# Shaping a minibinder against a bacterial AMMECR1 domain

The starting design is a 74-residue minibinder that lays a strand alongside a strand of its target, a bacterial AMMECR1 domain-containing protein. All structures and binding effects described here are computational predictions, with no experimental measurements behind them.

Target sequence: MLELAADAIRRAAHHAPARPIALEQEPDPLPDPGASFVTLKQGETLRGCIGTLEAHRPLAADVLHNARAAALNDPRFPPLRTSELAGLAYSVTLLTASRPMEAAQRKGLLDQLQPGRDGLVLQAGARRATFLPAVWEQLPDPETFLDALLQKAGLAPGSWPDGLQAWRYGSLEVAGEL

Starting binder sequence: EDKTIELRLDKIEFIIEMKTEVDGEYTETAFPVEPGASIEEYHNQLKADYDEEEPKKYEFTLDKENNIAKVEKK

Predicted complex (target, then binder):
């Protein structure tokens, strides 16, 4: 994943065409949808960060897209220039596969939830939302975290609609320098 | 190129969700923001980027109540 991100960042800075994905996907060692964030830093200073909240494409394609977007399409920064490539730090954060949680009752879900570690998905019918693991830094209390995610999904805080489903996931970070 | 960009600030997660349509291709991405970020700031950045590049080709909307900023071709 690091080499894919590095190639995409270099291509982006040179205004070269994006790496062809269709030729690289067959066969893809990660054919299932994957989600990632690509972060660029100059030293310790953020230079760009773009990612995917919900997986919808093969992981390799997601990394290539997000790496190029972090370089060119982060609205906080101008497009990356070739003069910025030497020594540019970058990282790829991979969201791990989600695992179902027991969600029949609110207390049961709270008892399973691991603050500072779990990303969480909630779904009730068409209402769906997620919080990344990093949200624990802002909302360290599990009840507050859960109620805020219910609210993000369009559900009342403290509610527990019939058929509510939950999944947990984590993240893995790998880093490099160009 | 014909482009639509919609940014939605999530003040609970401190993330901007970004929906982009370019020449019929639709993407959804996100980027983290700091606590205290405002949707107006990103609206103004979109205006600066797109109005200066191609003046009067784009329409800009700001929905402060729902924390949404949008640019689309007129």
């Amino acid at each position: 994943m690091l080499e894919l991100a590095a190639d995409a960042i270099r291509r982006a800075a040179h205004h070269a065409p994006a790496r062809p994905i269709a030729l690289e996907q067959e066969p893809d060692p990660l054919p299932d949808p994957g989600a990632s964030f690509v972060t660029l830093k100059q030293g310790e200073t953020l230079r760009g960060c773009i990612g995917t909240l919900e997986a919808h494409r093969p992981l390799a394609a997601d990394v290539l897209h997000n790496a190029r977007a972090a370089a060119l399409n982060d609205p906080r920064f101008p497009p990356l220039r070739t003069s910025e490539l030497a020594g540019l730090a970058y990282s790829v954060t991979l969201l791990t596969a989600s695992r179902p949680m027991e969600a029949a009752q609110r207390k049961g879900l709270l008892d399973q939830l691991q603050p500072g570690r779990d990303g969480l998905v909630l779904q009730a019918g068409a209402r769906r939302a997620t919080f990344l693991p990093a949200v624990w830094e802002q909302l360290p209390d599990p009840e507050t975290f859960l109620d805020a995610l219910l609210q993000k999904a369009g559900l009342a805080p403290g509610s527990w609609p019939d058929g509510l489903q939950a999944w947990r996931y984590g993240s893995l970070e790998v880093a490099g320098e160009l | 190129e014909d482009k639509t960009i919609e940014l939605r600030l999530d003040k609970i997660e401190f993330i901007i969700e970004m929906k982009t349509e370019v020449d019929g291709e639709y993407t959804e991405t996100a980027f983290p923001v700091e606590p205290g970020a405002s949707i107006e700031e990103y609206h103004n950045q979109l205006k600066a980027d797109y109005d200066e590049e191609e003046p009067k080709k784009y329409e800009f909307t700001l929905d402060k109540e729902n924390n949404i900023a949008k640019v689309e071709k007129k």

The binder's third strand pairs with the target through a backbone hydrogen bond from Ala30 to target Gly51. Next along, binder Phe31 and Pro32 rest against a patch made of the target's Cys49, Ile50, Pro75 and Arg76. A binder loop carrying Ile12 and Glu13 reaches a second patch, around target Phe131 and Lys152.

Each candidate is made from the current lead, the best design so far, and compared with it. Substitutions always refer to the binder.

## 1. T29D and Y50W

Binder Thr29, in the third strand, packs against target Ile50, while Tyr50, in the binder's helix, has no consistent target contact. What do aspartate and tryptophan do in their places?

The candidate is predicted to bind more tightly and becomes the current lead. Asp29 keeps the Ile50 contact and adds a hydrogen bond to target His65, a plausible source of the gain. Trp50 makes no lasting contact yet, but its contribution cannot be separated out.

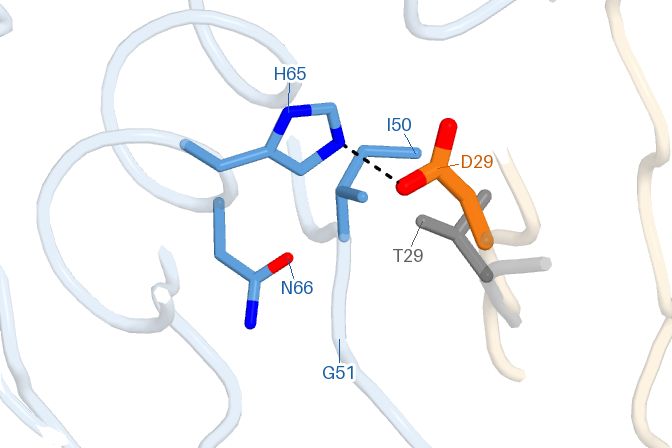
T29D near target Ile50, Gly51, His65 and Asn66, with the old side chain gray, the new one orange and target residues blue. The close-ups each come from a single predicted structure, whose polar contacts are dashed; the text follows the consensus of the predictions, so the two can differ.

## 2. E13L and D29L

Binder Glu13 lies against target Phe131 and Val135, hydrogen-bonds to the Leu132 backbone and forms a salt bridge with Lys152. Binder Asp29 touches target Ile50 and His65. Both have nonpolar neighbors, so how does leucine fare at both sites?

The pair is computed to be strongly unfavorable, and the lead stays. No reliable bound arrangement emerges. Leucine can form neither a salt bridge nor a side-chain hydrogen bond, so lost polar pairing is a likely cause.

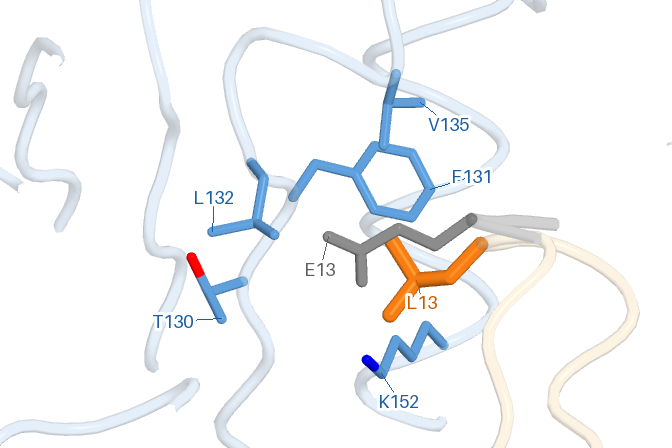
E13L beside target Phe131, Leu132, Val135 and Lys152.

## 3. E13L and D29Q

Leucine again replaces the binder glutamate that pairs with target Lys152, but Asp29, the partner of target His65, now becomes glutamine. What difference does a polar amide make?

This candidate is also predicted to bind far more weakly than the lead, and its placement is uncertain. Suspicion falls on the shared E13L, although both candidates also remove the charge at position 29.

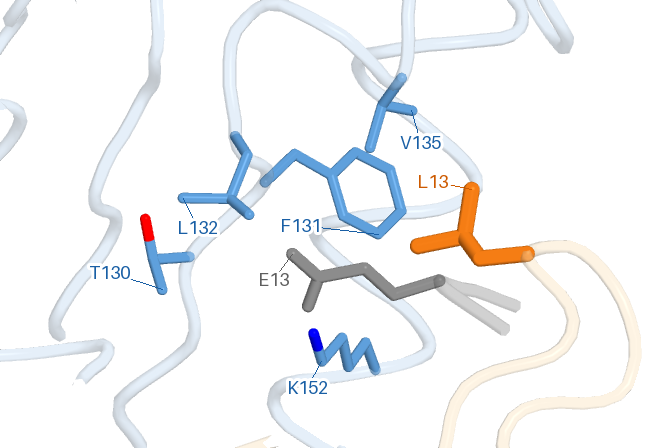
E13L with target Thr130, Phe131, Leu132, Val135 and Lys152.

## 4. K19T and D29S

Binder Lys19, in the second strand, has no regular target partner, whereas Asp29 contacts target Ile50 and His65. What follows from shortening both?

Weaker binding is predicted, so neither substitution is kept. Ser29 only grazes target Ile50 and Gly51, and binder Thr27 loses its contact with His65. Thr19 remains uninvolved. Serine is probably too short to bridge to the histidine.

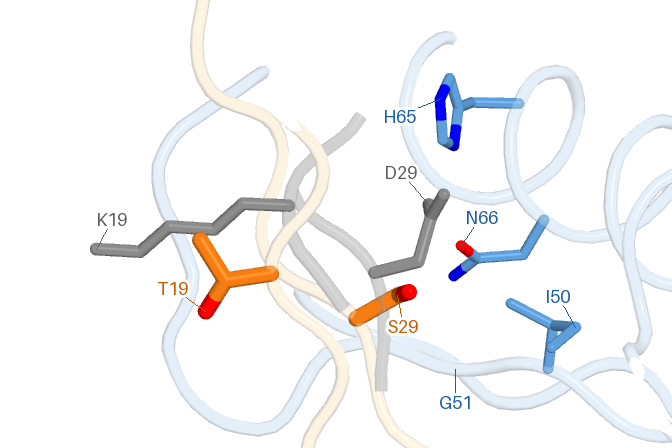
D29S, from the candidate also carrying K19T, near target Ile50, Gly51 and His65.

## 5. A30K and F31Q

Binder Ala30 pairs with the target Gly51 backbone and nestles against Phe37 and Leu53. Binder Phe31 covers target Ile50, Pro75 and Arg76. How does this strand respond to two long polar side chains?

The change is computed to be highly unfavorable and is dropped. With no dependable complex to inspect, the reason is conjecture: lysine may crowd a snug nonpolar site, while glutamine gives up the ring's broad packing surface.

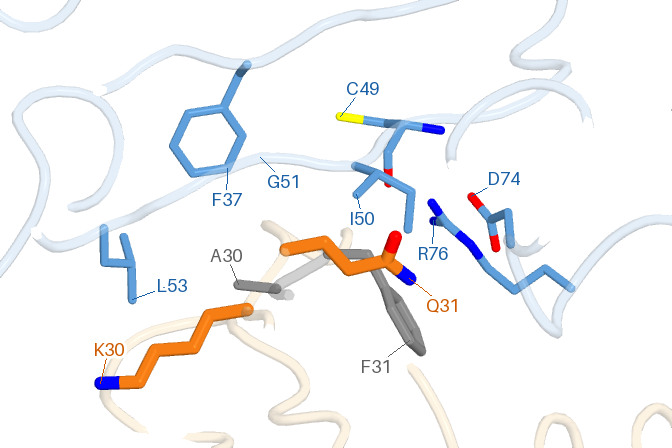
A30K and F31Q among target Phe37, Ile50, Gly51, Leu53 and Arg76.

## 6. E13D

Binder Glu13 contacts target Phe131, Val135, Lys152 and the Leu132 backbone. What happens when the acid is one carbon shorter?

Predicted binding tightens, and Asp13 joins the current lead. It retains the packing and the Lys152 salt bridge, though the Leu132 hydrogen bond disappears, as does the packing of binder Phe14 on target Gln138. The contacts alone do not explain the gain. A less flexible side chain may cost less to hold in place.

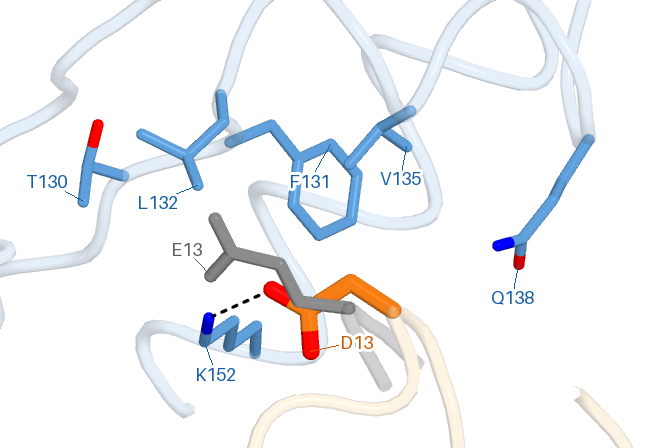
E13D beside target Phe131, Leu132, Val135 and Lys152.

## 7. D13T and D29E

Binder Asp13 pairs with target Lys152, and Asp29 with target His65. What comes of neutralizing one acid and lengthening the other?

The candidate is predicted to bind more weakly and is set aside. Glu29 still hydrogen-bonds to His65, and Thr13 still touches target Phe131 and Val135, but its salt bridge is gone. Binder Glu17 takes up Lys152, while binder Ile12 trades target Phe131, Gln151 and Lys152 for Leu139. This rearranged loop may account for the loss.

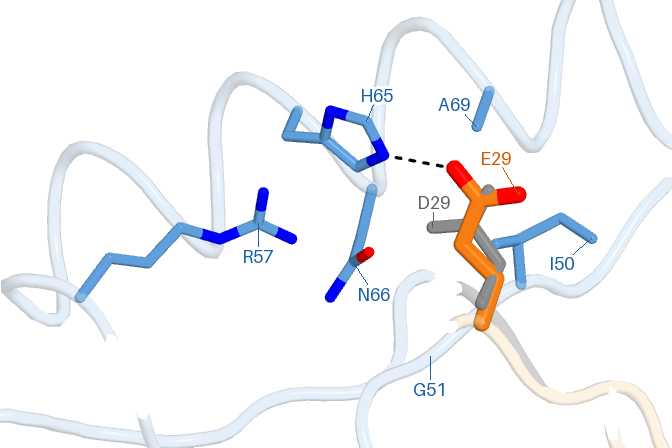
D29E near target Ile50, His65 and Asn66.

## 8. I12W and F14Q

Binder Ile12 packs against target Phe131, Gln151 and Lys152, while Phe14 merely brushes target Gln138. How do a bulkier residue at 12 and a polar one at 14 compare?

Together they are computed to be very unfavorable, leaving the lead unchanged. The binder has no convincing position on the target. Since Phe14 has so little contact, an oversized tryptophan is the likelier cause, though this is not tested alone.

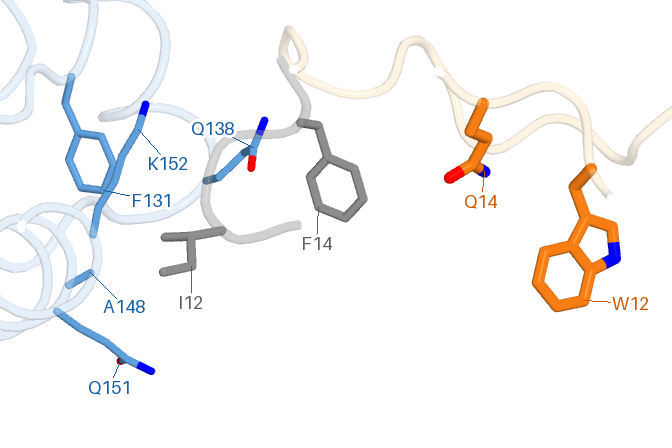
I12W and F14Q, overlaid on the earlier design's pose, near target Phe131, Gln138, Ala148, Gln151 and Lys152.

## 9. Y42F and K74R

Tyr42, in the binder's helix, leans on target Arg76. Lys74, the binder's last residue, makes no persistent target contact. What is the effect of these conservative substitutions?

They are computed to be favorable, and both enter the current lead. Phe42 still packs against Arg76, and binder Arg74 gains no partner. The hydroxyl appears dispensable, but the contacts offer no explanation for the improvement.

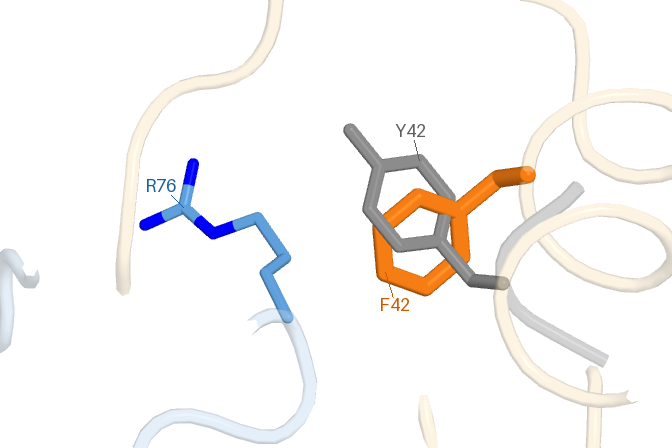
Y42F beside target Arg76.

## 10. P32K

Binder Pro32 sits against target Cys49, and its backbone hydrogen-bonds to target Arg76. What does lysine do here?

Much weaker binding is predicted from this single substitution, so proline stays. No trustworthy binding pose is found. The compact ring probably both fits against Cys49 and positions the backbone for Arg76, which might also repel a nearby positive charge.

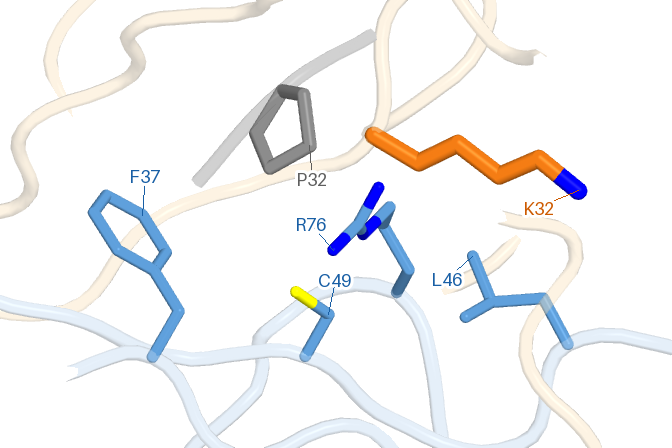
P32K, overlaid on the earlier design's pose, near target Phe37, Cys49 and Arg76.

## 11. D13Y and P32L

Binder Asp13 touches target Phe131 and pairs with Lys152, while binder Pro32 meets target Cys49 and Arg76. How do larger, uncharged side chains fare?

The candidate is predicted to bind far more weakly and is not kept. Its docking is again unresolved. The result fits a need for an acid at 13 and for proline's shape at 32, but either substitution could be responsible.

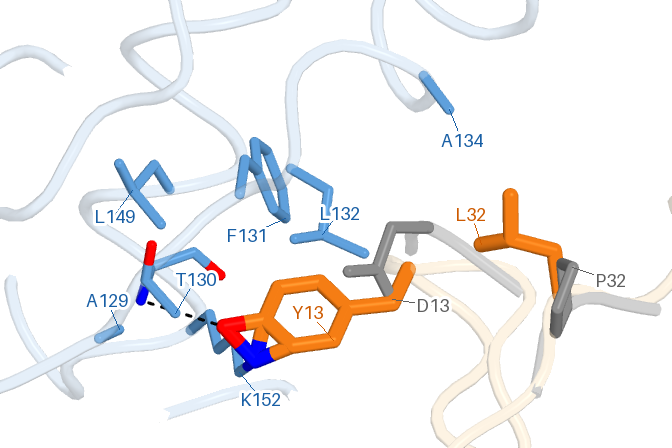
D13Y, from the candidate also carrying P32L, near target Phe131, Leu132 and Lys152.

## 12. D29T and F31Q

Binder Asp29, which bonds to target His65, reverts to threonine. Phe31, lying on target Ile50, Pro75 and Arg76, becomes glutamine. How does this combination compare?

It is computed to be strongly unfavorable, and the lead stands. Thr29 keeps only its Ile50 contact. Gln31 gains a hydrogen bond to target Asp74 but leaves Pro75, as does binder Met18, and binder Ile12 and Asp13 stop packing on target Lys152. The new bond apparently cannot offset the lost packing and His65 bond.

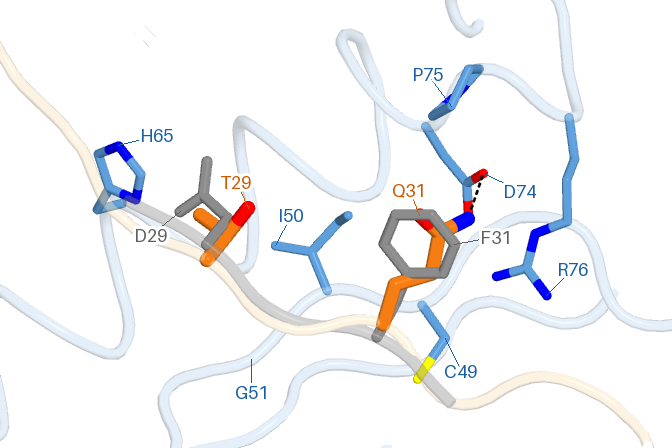
F31Q and D29T among target Ile50, His65, Asp74, Pro75 and Arg76.

## 13. D13N and L46K

Binder Asp13 forms the salt bridge to target Lys152, and Leu46, in the binder's helix, rests on target Pro75. What happens with an amide at the first site and lysine at the second?

Binding is predicted to be much weaker, so both are discarded. Asn13 keeps target Phe131 but loses Lys152, and binder Ile12 also leaves that lysine. Binder Lys46 still touches Pro75, and Phe14 regains target Gln138. Asparagine closely matches aspartate in shape, which points to charge, although a lysine near target Arg76 could also hurt.

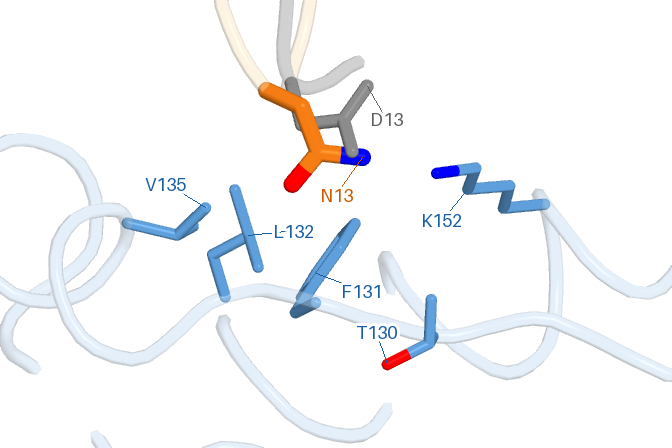
D13N beside target Phe131, Val135 and Lys152.

## 14. I12K and D29G

Binder Ile12 fits among target Phe131, Ala148, Gln151 and Lys152, while binder Asp29 engages target Ile50 and His65. What results from adding a charge at one site and removing the side chain at the other?

The computed effect is very unfavorable, and the lead is retained. Lys12 exchanges its packing for a hydrogen bond to Gln151, and Gly29 scarcely reaches target Ile50 and Gly51. Binder Ala30 loses target Phe37, while binder Met18 and Thr27 pick up target Ile50 and Asn73, respectively. Both the loop and the strand probably sit less securely.

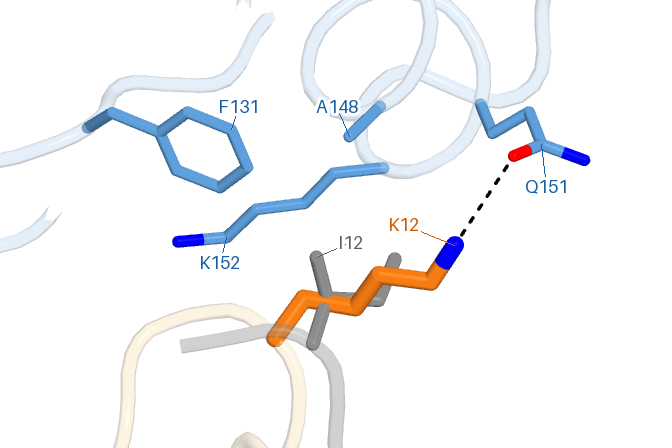
I12K among target Phe131, Ala148, Gln151 and Lys152.

## 15. A37I and D49L

Neither Ala37, in a binder loop, nor Asp49, in the binder's helix, touches the target consistently. What do branched nonpolar residues do there?

The candidate is predicted to bind more tightly and becomes the current lead. Leu49 now packs against target Arg76, while Ile37 has no stable contact. Some packing is lost: binder Asp13 on target Lys152 (the salt bridge survives), Thr27 on His65, and Phe31 on Ile50. Extra cover for Arg76 may explain the gain, though A37I could contribute.

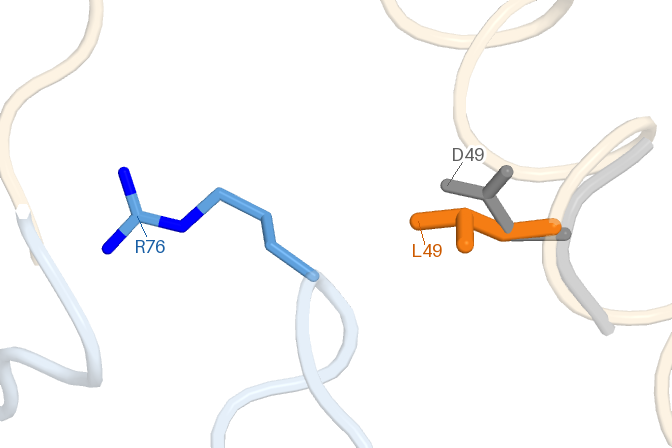
D49L beside target Arg76.

## The resulting design

Candidate 15 is the best overall, carrying E13D, T29D, A37I, Y42F, D49L, Y50W and K74R. It is predicted to bind far more tightly than the starting design, and its interface is modelled with confidence. Binder Trp50 now packs on target Pro75 and hydrogen-bonds to its backbone.

Final binder sequence: EDKTIELRLDKIDFIIEMKTEVDGEYTEDAFPVEPGISIEEFHNQLKALWDEEEPKKYEFTLDKENNIAKVEKR

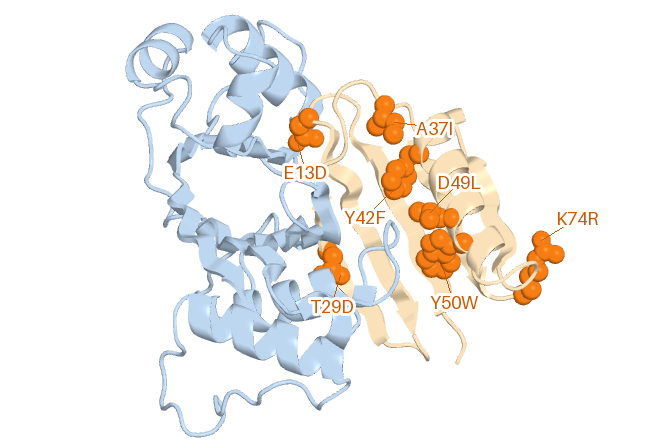
The final complex, with the target pale blue, the binder pale orange and side chains that differ from the start shown as orange spheres.

## What this target wants from a binder

The predictions favor a binder strand paired with target Gly51, with a small Ala30, an aromatic Phe31 and a rigid Pro32. Around target Pro75 and Arg76, they favor nonpolar and aromatic helix residues: the binder's Phe42, Leu46, Leu49 and Trp50.

Short acids are preferred at two binder positions, Asp13 facing target Lys152 and Asp29 facing target His65. Beside the first, the medium-sized, nonpolar Ile12 suits the patch at target Phe131 and Ala148.

The predictions weigh against neutralizing either acid, putting tryptophan or lysine at binder position 12, adding long polar side chains at 30 and 31, or replacing Pro32. Only E13D and P32K are tested alone, so the other preferences are inferred from paired substitutions.